Scientist: A tyrosine followed by two glycines stands out in a loop of our target, a lipopolysaccharide-assembly protein from Cytophagales.

The target sequence is MKSKHNKYFFLILFFILNACSVNYSFTGISIGPEVKTISISTFFNDTGQGPPTIAQQFTEQLKEYFQRNSNLSIVDYGGDLQLEGSITGYRASLRGVSAGTGNNNIDQAAQERLTITVTATFINTYDESQNFSNRSFSFYEDYDPNTAPLNANEQQYVDNIIEQIILDIFNTSVANW

The starting minibinder is DRIERRLHMIRQYLRFLEGLFDEIRDLAESGASPEEIIEAMEEFARQIRVLFLQISRFIEELRQEA

Predicted structure:
């Protein structure tokens, strides 16, 4: 003998439980199963400084990093993920000094610091909670201007800096750190 | 310079969206299934959302310079 009250209560409870527990809570991974492609726009150098190829180098290495370190396919436009930005800072400045030796008033490690800043915007077209807009990513290289001046070593310092910035962008956008 | 670059990027995205719309029109004219048309419209809507975000960011950048 079926109770109509129990039958309808059971059906309603079943639908509520399935809707709450199964469909909505299982998107805990930073890249969802619908996300298969990324489009990375050409980055620009808005600083007017650095090697003339820095923006092209950054763009190509950023694409290569995503291709090597994810299952995403690179597309020209309209990826499931979209990444754009520009180089917004390029500055050499004095960095702190270390104590001298026997003369004690000599600054022997008057280092300079090259700092590069990239501002990037990231869009996940399936999950906007992962978006960021105009976020700054900075890194630096310290060097001794007397033994390894910027004008003779610029490309190496740029290479080191942008490698770290690319890692930081990747980790912030698609890795679950 | 930066303003002109942003307007160029928006124009290029508008051309991309136009291509997506043409694809939807072609699907409809060829008698594609409702499921195919829905999927294409969902992609179109997602890409329109991206254009909205690009425009909103550009407006914000301009306000910060003023």
């Amino acid at each position: 003998m079926k109770s109509k009250h129990n039958k309808y209560f059971f059906l309603i409870l079943f639908f509520i439980l399935n809707a709450c527990s199964v469909n909505y809570s299982f998107t805990g991974i930073s890249i969802g199963p619908e996300v298969k492609t990324i489009s990375i726009s050409t980055f620009f150098n808005d600083t007017g400084q650095g090697p003339p190829t820095i923006a092209q180098q950054f763009t190509e290495q950023l694409k290569e990093y995503f291709q090597r370190n994810s299952n995403l396919s690179i597309v020209d436009y309209g990826g499931d993920l979209q990444l754009e930005g520009s180089i917004t800072g390029y500055r050499a400045s004095l960095r702190g000094v270390s104590a001298g030796t026997g003369n004690n008033n000599i600054d022997q490690a008057a280092q300079e610091r090259l700092t590069i800043t990239v501002t990037a915007t990231f869009i996940n077209t399936y999950d906007e909670s992962q978006n960021f807009s105009n976020r700054s990513f900075s890194f630096y290289e310290d060097y001794d201007p007397n033994t390894a001046p910027l004008n003779a070593n610029e490309q190496q310092y740029v290479d080191n800096i942008i490698e770290q910035i690319i890692l930081d962008i990747f980790n912030t956008s698609v890795a679950n750190w | 310079d930066r303003i002109e670059r942003r307007l160029h990027m928006i124009r290029q995205y508008l051309r991309f969206l136009e291509g997506l719309f043409d694809e939807i029109r072609d699907l409809a004219e060829s008698g594609a299934s409702p499921e195919e048309i829905i999927e294409a419209m969902e992609e179109f809507a997602r890409q329109i959302r991206v254009l909205f975000l690009q425009i909103s960011r550009f407006i914000e950048e301009l306000r910060q310079e003023a």

What surrounds that tyrosine?

Colleague: Target Tyr77 belongs to a site of loops and strands mixing aromatic, polar and acidic residues, faced by two binder helices. All structures and outcomes here are computed, and none is measured.

Scientist: The first round puts p.Gln54Arg in the binder's second helix. What happens?

Colleague: Predicted binding is essentially unchanged. Gln54 has no steady contact, while arginine hydrogen-bonds to target Gln82 and forms a salt bridge with Glu84. Those contacts don't explain the flat result. The start remains the parent sequence.

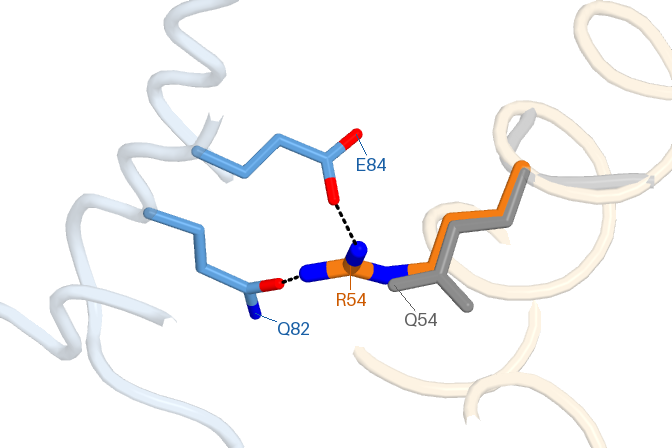
Binder p.Gln54Arg near target Gln82 and Glu84, with the old binder overlaid on the new pose (old side chain gray, new orange, target blue). Here and below, any dashes link polar atoms that lie close in one sampled model; the description keeps to bonds found in a majority of the models.

Scientist: And p.Arg49Ile, on the same helix?

Colleague: A large predicted loss, so it is dropped. Arg49 lies against target Glu128 and pairs with its charge, which isoleucine cannot do. The variant's placement is uncertain, so that explanation is tentative.

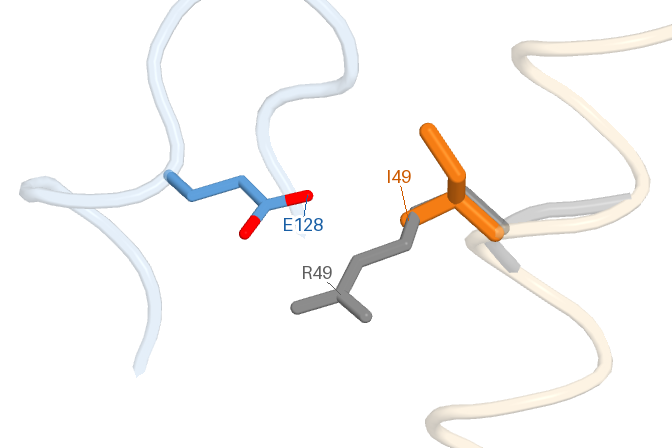
Binder p.Arg49Ile near target Glu128, overlaid on the earlier pose.

Scientist: What about p.Gln12Glu, p.Phe16Tyr, p.Gln47His and p.Arg57Asn together?

Colleague: Predicted binding is improved, making this the parent sequence. Position 12 still only grazes target Tyr77. Tyr16 keeps phenylalanine's contact with target Gly78 but not Tyr77. His47 also rests on Gly78, without glutamine's hydrogen bonds. Asn57 hydrogen-bonds to target Ser133, replacing arginine's Glu84 salt bridge and packing on Thr121 and Asn134. Binder Glu43 also escapes the like charge of target Asp80. No single substitution can take the credit.

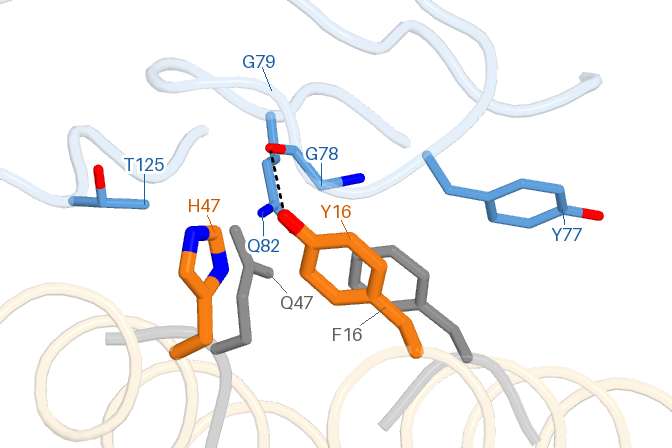
Binder p.Gln47His and p.Phe16Tyr near target Tyr77, Gly78 and Gln82.

Scientist: How does p.Arg5His fare, in the first helix?

Colleague: It is expected to reduce affinity sharply and is discarded. Arg5 packs against target Phe44 and salt-bridges to Asp46. Shorter, mostly neutral histidine probably cannot do both, though no reliable pose emerges.

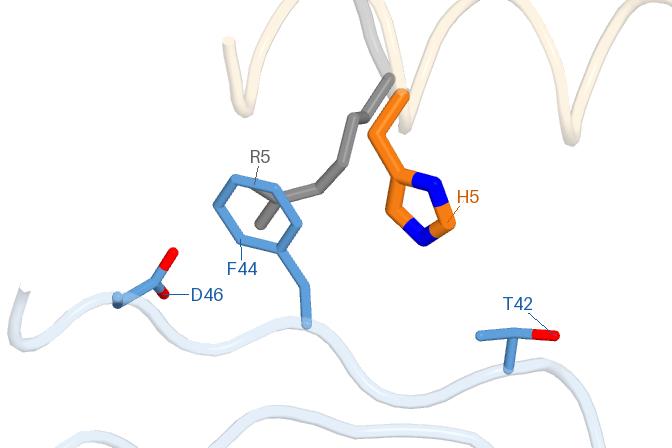
Binder p.Arg5His near target Thr42, Phe44 and Asp46.

Scientist: What does p.His47Phe do?

Colleague: Predicted binding is greatly reduced, so histidine stays. Phenylalanine extends the packing from target Gly78 to Gly79 and Thr125, so the contacts alone don't explain it. Perhaps this loop's exposed backbone prefers a polar ring.

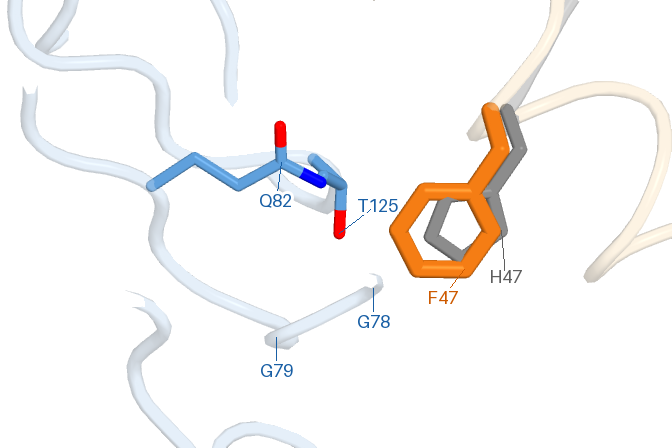
Binder p.His47Phe near target Gly78, Gly79 and Thr125.

Scientist: And p.Arg46Thr?

Colleague: Another large predicted loss, and it is rejected. Binder Arg46 lies along target Thr125 and Tyr126, hydrogen-bonding to the latter. Threonine likely lacks the reach, but its pose is too uncertain to tell.

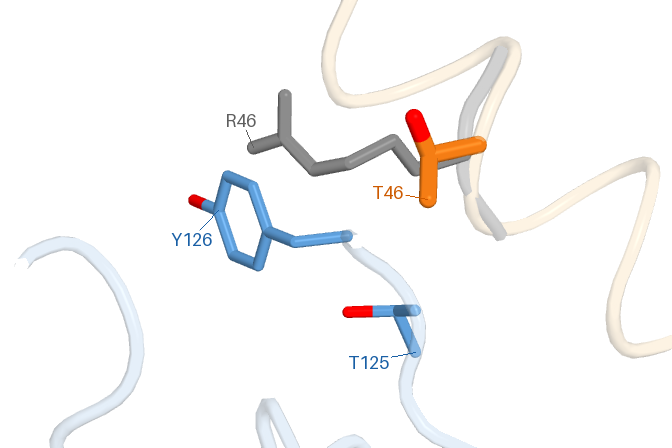
Binder p.Arg46Thr near target Thr125 and Tyr126, overlaid on the earlier pose.

Scientist: What does p.Gln54Arg do in the current parent sequence?

Colleague: Here it is expected to enhance affinity, and it is kept. Glutamine only brushes target Gln82, whereas arginine hydrogen-bonds to it and pairs with Glu84. With binder Arg57 gone, Glu84 may have more use for another positive partner.

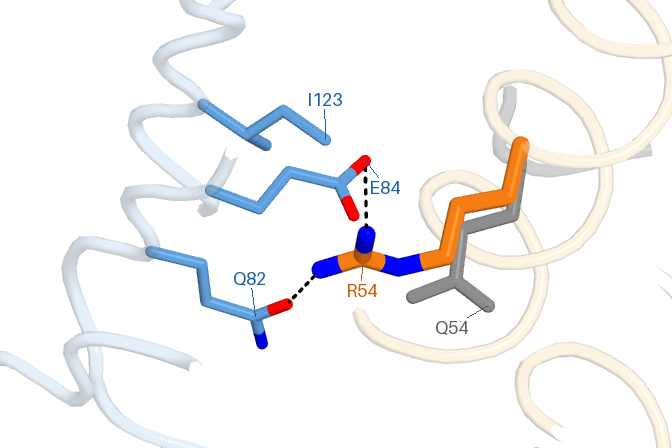
Binder p.Gln54Arg near target Gln82, Glu84 and Ile123.

Scientist: How about p.Glu12Phe?

Colleague: That gives a predicted loss, so Glu12 remains. Both side chains merely skim target Tyr77, and the contacts offer no clear reason.

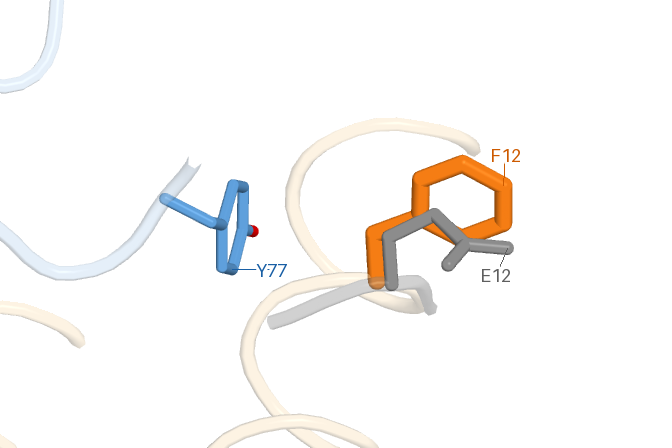
Binder p.Glu12Phe near target Tyr77.

Scientist: This round combines p.Arg6Lys, p.Met9Ile, p.Tyr16Ile and p.His47Gln. The result?

Colleague: Predicted binding is much reduced, and none is kept. Lys6 preserves the salt bridge to target Glu84, and position 9 stays marginal. However, Ile16 holds only Tyr77 where tyrosine also covered Gly78, and Gln47 loses histidine's packing on that glycine. Binder Tyr13 shifts from Tyr77 to Gly78. The loop's fit may suffer, but the blame cannot be divided.

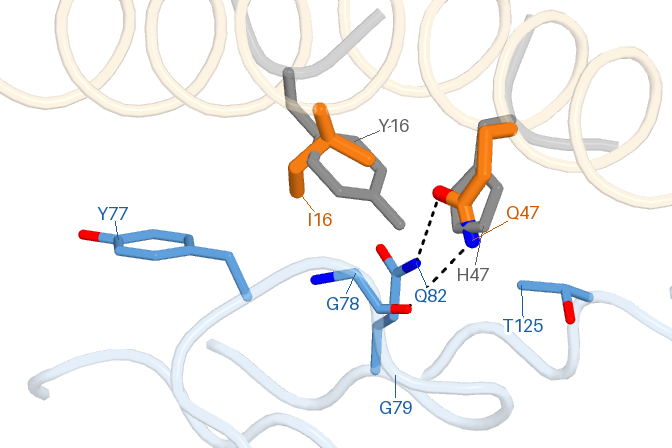
Binder p.His47Gln and p.Tyr16Ile near target Tyr77, Gly78 and Gln82.

Scientist: What about p.Arg6Tyr?

Colleague: It is expected to reduce affinity and is set aside. Arginine's salt bridge with target Glu84 disappears, and uncharged tyrosine finds no lasting contact to replace it.

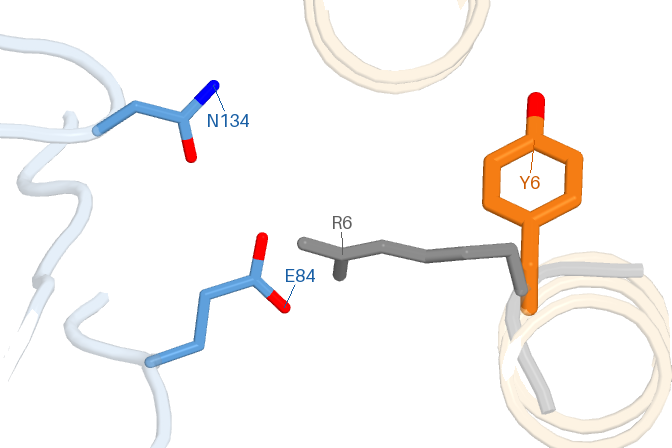
Binder p.Arg6Tyr near target Glu84 and Asn134.

Scientist: And p.Arg2Phe, p.Val50Ile, p.Leu53Lys and p.Glu61Lys?

Colleague: Together they bring a large predicted loss and are dropped. Val50 sits on target Ile123 and Thr125, while the other three hardly reach the target. Crowding at 50 or a charge at 53 might be responsible, but no dependable pose shows which, if either.

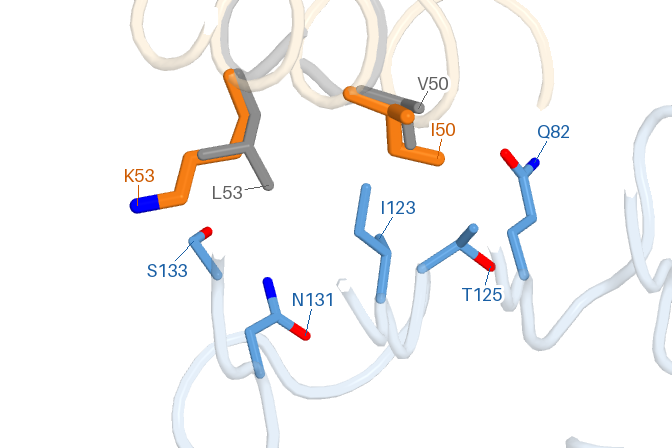
Binder p.Val50Ile and p.Leu53Lys near target Ile123, Thr125 and Asn131, overlaid on the earlier pose.

Scientist: What follows from p.Arg5Phe, p.Tyr13Leu, p.His47Leu and p.Glu61Gln?

Colleague: Predicted binding is sharply reduced, with no trustworthy pose, so the parent sequence stands. Tyr13 packs on target Tyr77 and Gln82, hydrogen-bonding to the former's backbone and to the latter. Leucine cannot make those bonds. Arg5's charge and His47's ring go too, so the cause is unresolved.

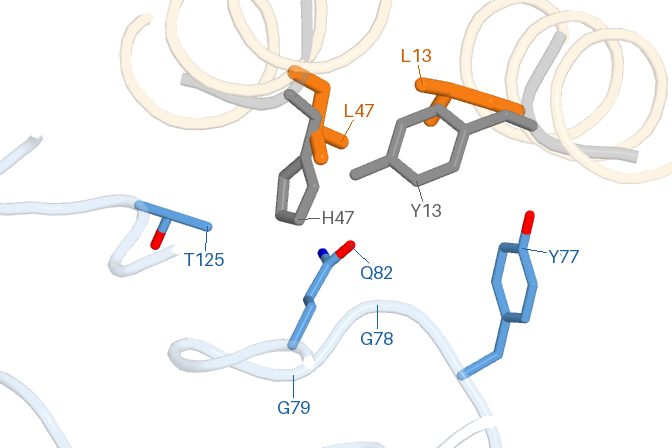
Binder p.His47Leu and p.Tyr13Leu near target Tyr77, Gly78 and Gln82, overlaid on the earlier pose.

Scientist: How does p.Arg54Thr compare?

Colleague: It shows a large predicted loss, so arginine stays. Threonine retains neither the hydrogen bond to target Gln82 nor the Glu84 salt bridge, and binder Tyr13 slips off Tyr77. Length and charge both seem to matter.

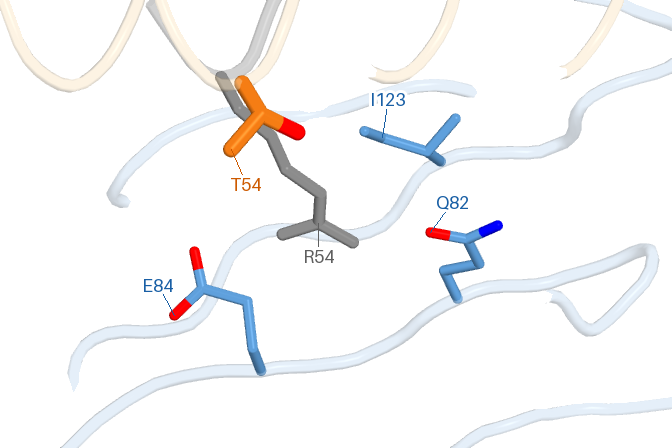
Binder p.Arg54Thr near target Gln82, Glu84 and Ile123.

Scientist: And p.Arg5His, now with Arg54 present?

Colleague: It is again expected to reduce affinity greatly and is rejected. Histidine only brushes target Phe44 and loses Asp46, while binder Tyr13 leaves Tyr77. Binder Arg2 takes over the Asp46 salt bridge, apparently without compensating.

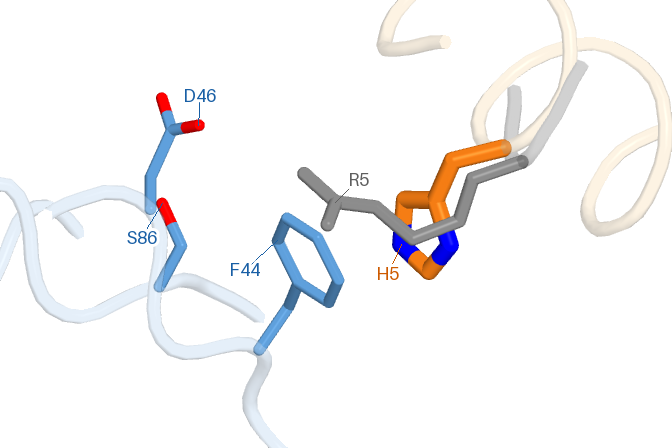
Binder p.Arg5His near target Phe44, Asp46 and Ser86.

Scientist: What of p.Arg5Ile, p.Tyr13Met, p.Tyr16Trp and p.Leu53Met?

Colleague: The predicted loss is large, and all are discarded. The set removes the charge facing target Asp46 and Tyr13's hydroxyl, and enlarges the ring beside Gly78. Without a credible pose, their effects cannot be separated.

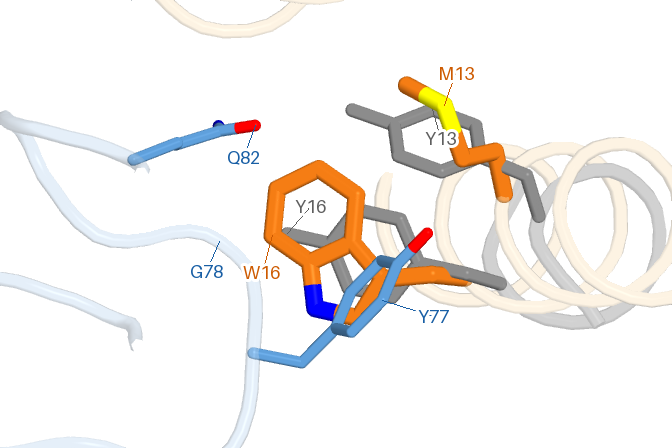
Binder p.Tyr16Trp and p.Tyr13Met near target Tyr77, Gly78 and Gln82, overlaid on the earlier pose.

Scientist: And p.Arg6His?

Colleague: Predicted binding is reduced, so Arg6 stays. Like tyrosine, histidine loses the salt bridge to target Glu84 and makes no stable contact. Binder Met9 settles against Glu84, but presumably cannot stand in for a positive charge.

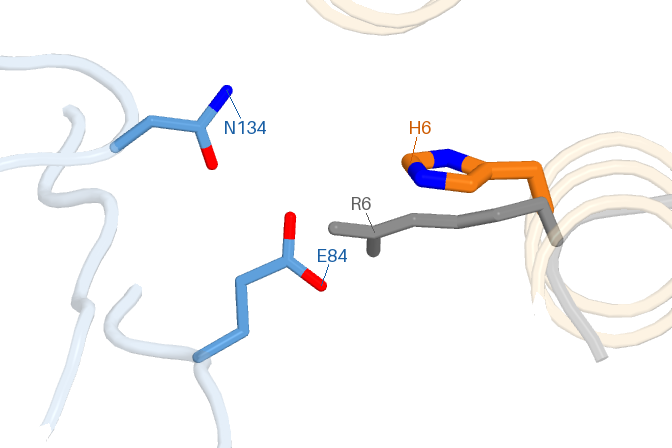
Binder p.Arg6His near target Glu84 and Asn134.

Scientist: What does p.Asn57Ile do?

Colleague: It brings a predicted gain and is carried forward. Asparagine's hydrogen bond to target Ser133 gives way to packing, and binder Met9 rests on Glu84, although Arg49 loses its salt bridge to target Glu128. Nonpolar contact may be worth more here than a hydrogen bond that water can supply.

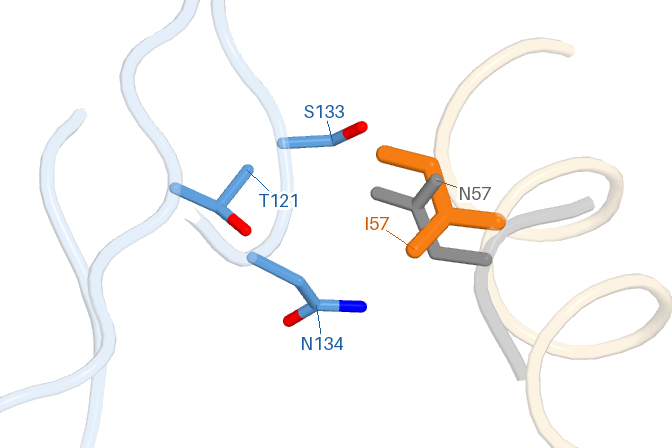
Binder p.Asn57Ile near target Thr121, Ser133 and Asn134.

Scientist: Which design comes out best overall?

Colleague: That one, with a confidently modelled interface and a large predicted gain over the start. It carries p.Gln12Glu, p.Phe16Tyr, p.Gln47His, p.Gln54Arg and p.Arg57Ile.

Its sequence is DRIERRLHMIREYLRYLEGLFDEIRDLAESGASPEEIIEAMEEFARHIRVLFLRISIFIEELRQEA

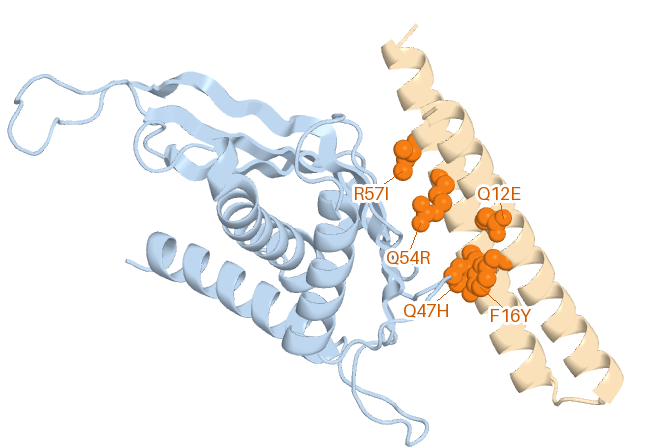
The final complex, with the target pale blue, the binder pale orange and side chains that differ from the start as orange spheres.

Scientist: So what does this target want from a binder?

Colleague: The predictions favor long, positive side chains: Arg5 for target Phe44 and Asp46, Arg6 for Glu84, Arg46 for Tyr126, and Arg54 for Gln82. In the final model, Arg54 packs on target Ile123 and no longer pairs with Glu84. Arginine is also preferred to isoleucine at binder position 49, although its salt bridge does not persist.

The target's Tyr77 and Gly78 loop appears to suit polar rings, namely binder Tyr13, Tyr16 and His47, though the tyrosines change only alongside other substitutions. Nonpolar Val50 and Leu53 cover target Ile123, and Ile57 meets Ser133. The predictions argue against replacing those arginines with short or neutral residues, and against phenylalanine at binder positions 12 or 47, even where it touches more of the target.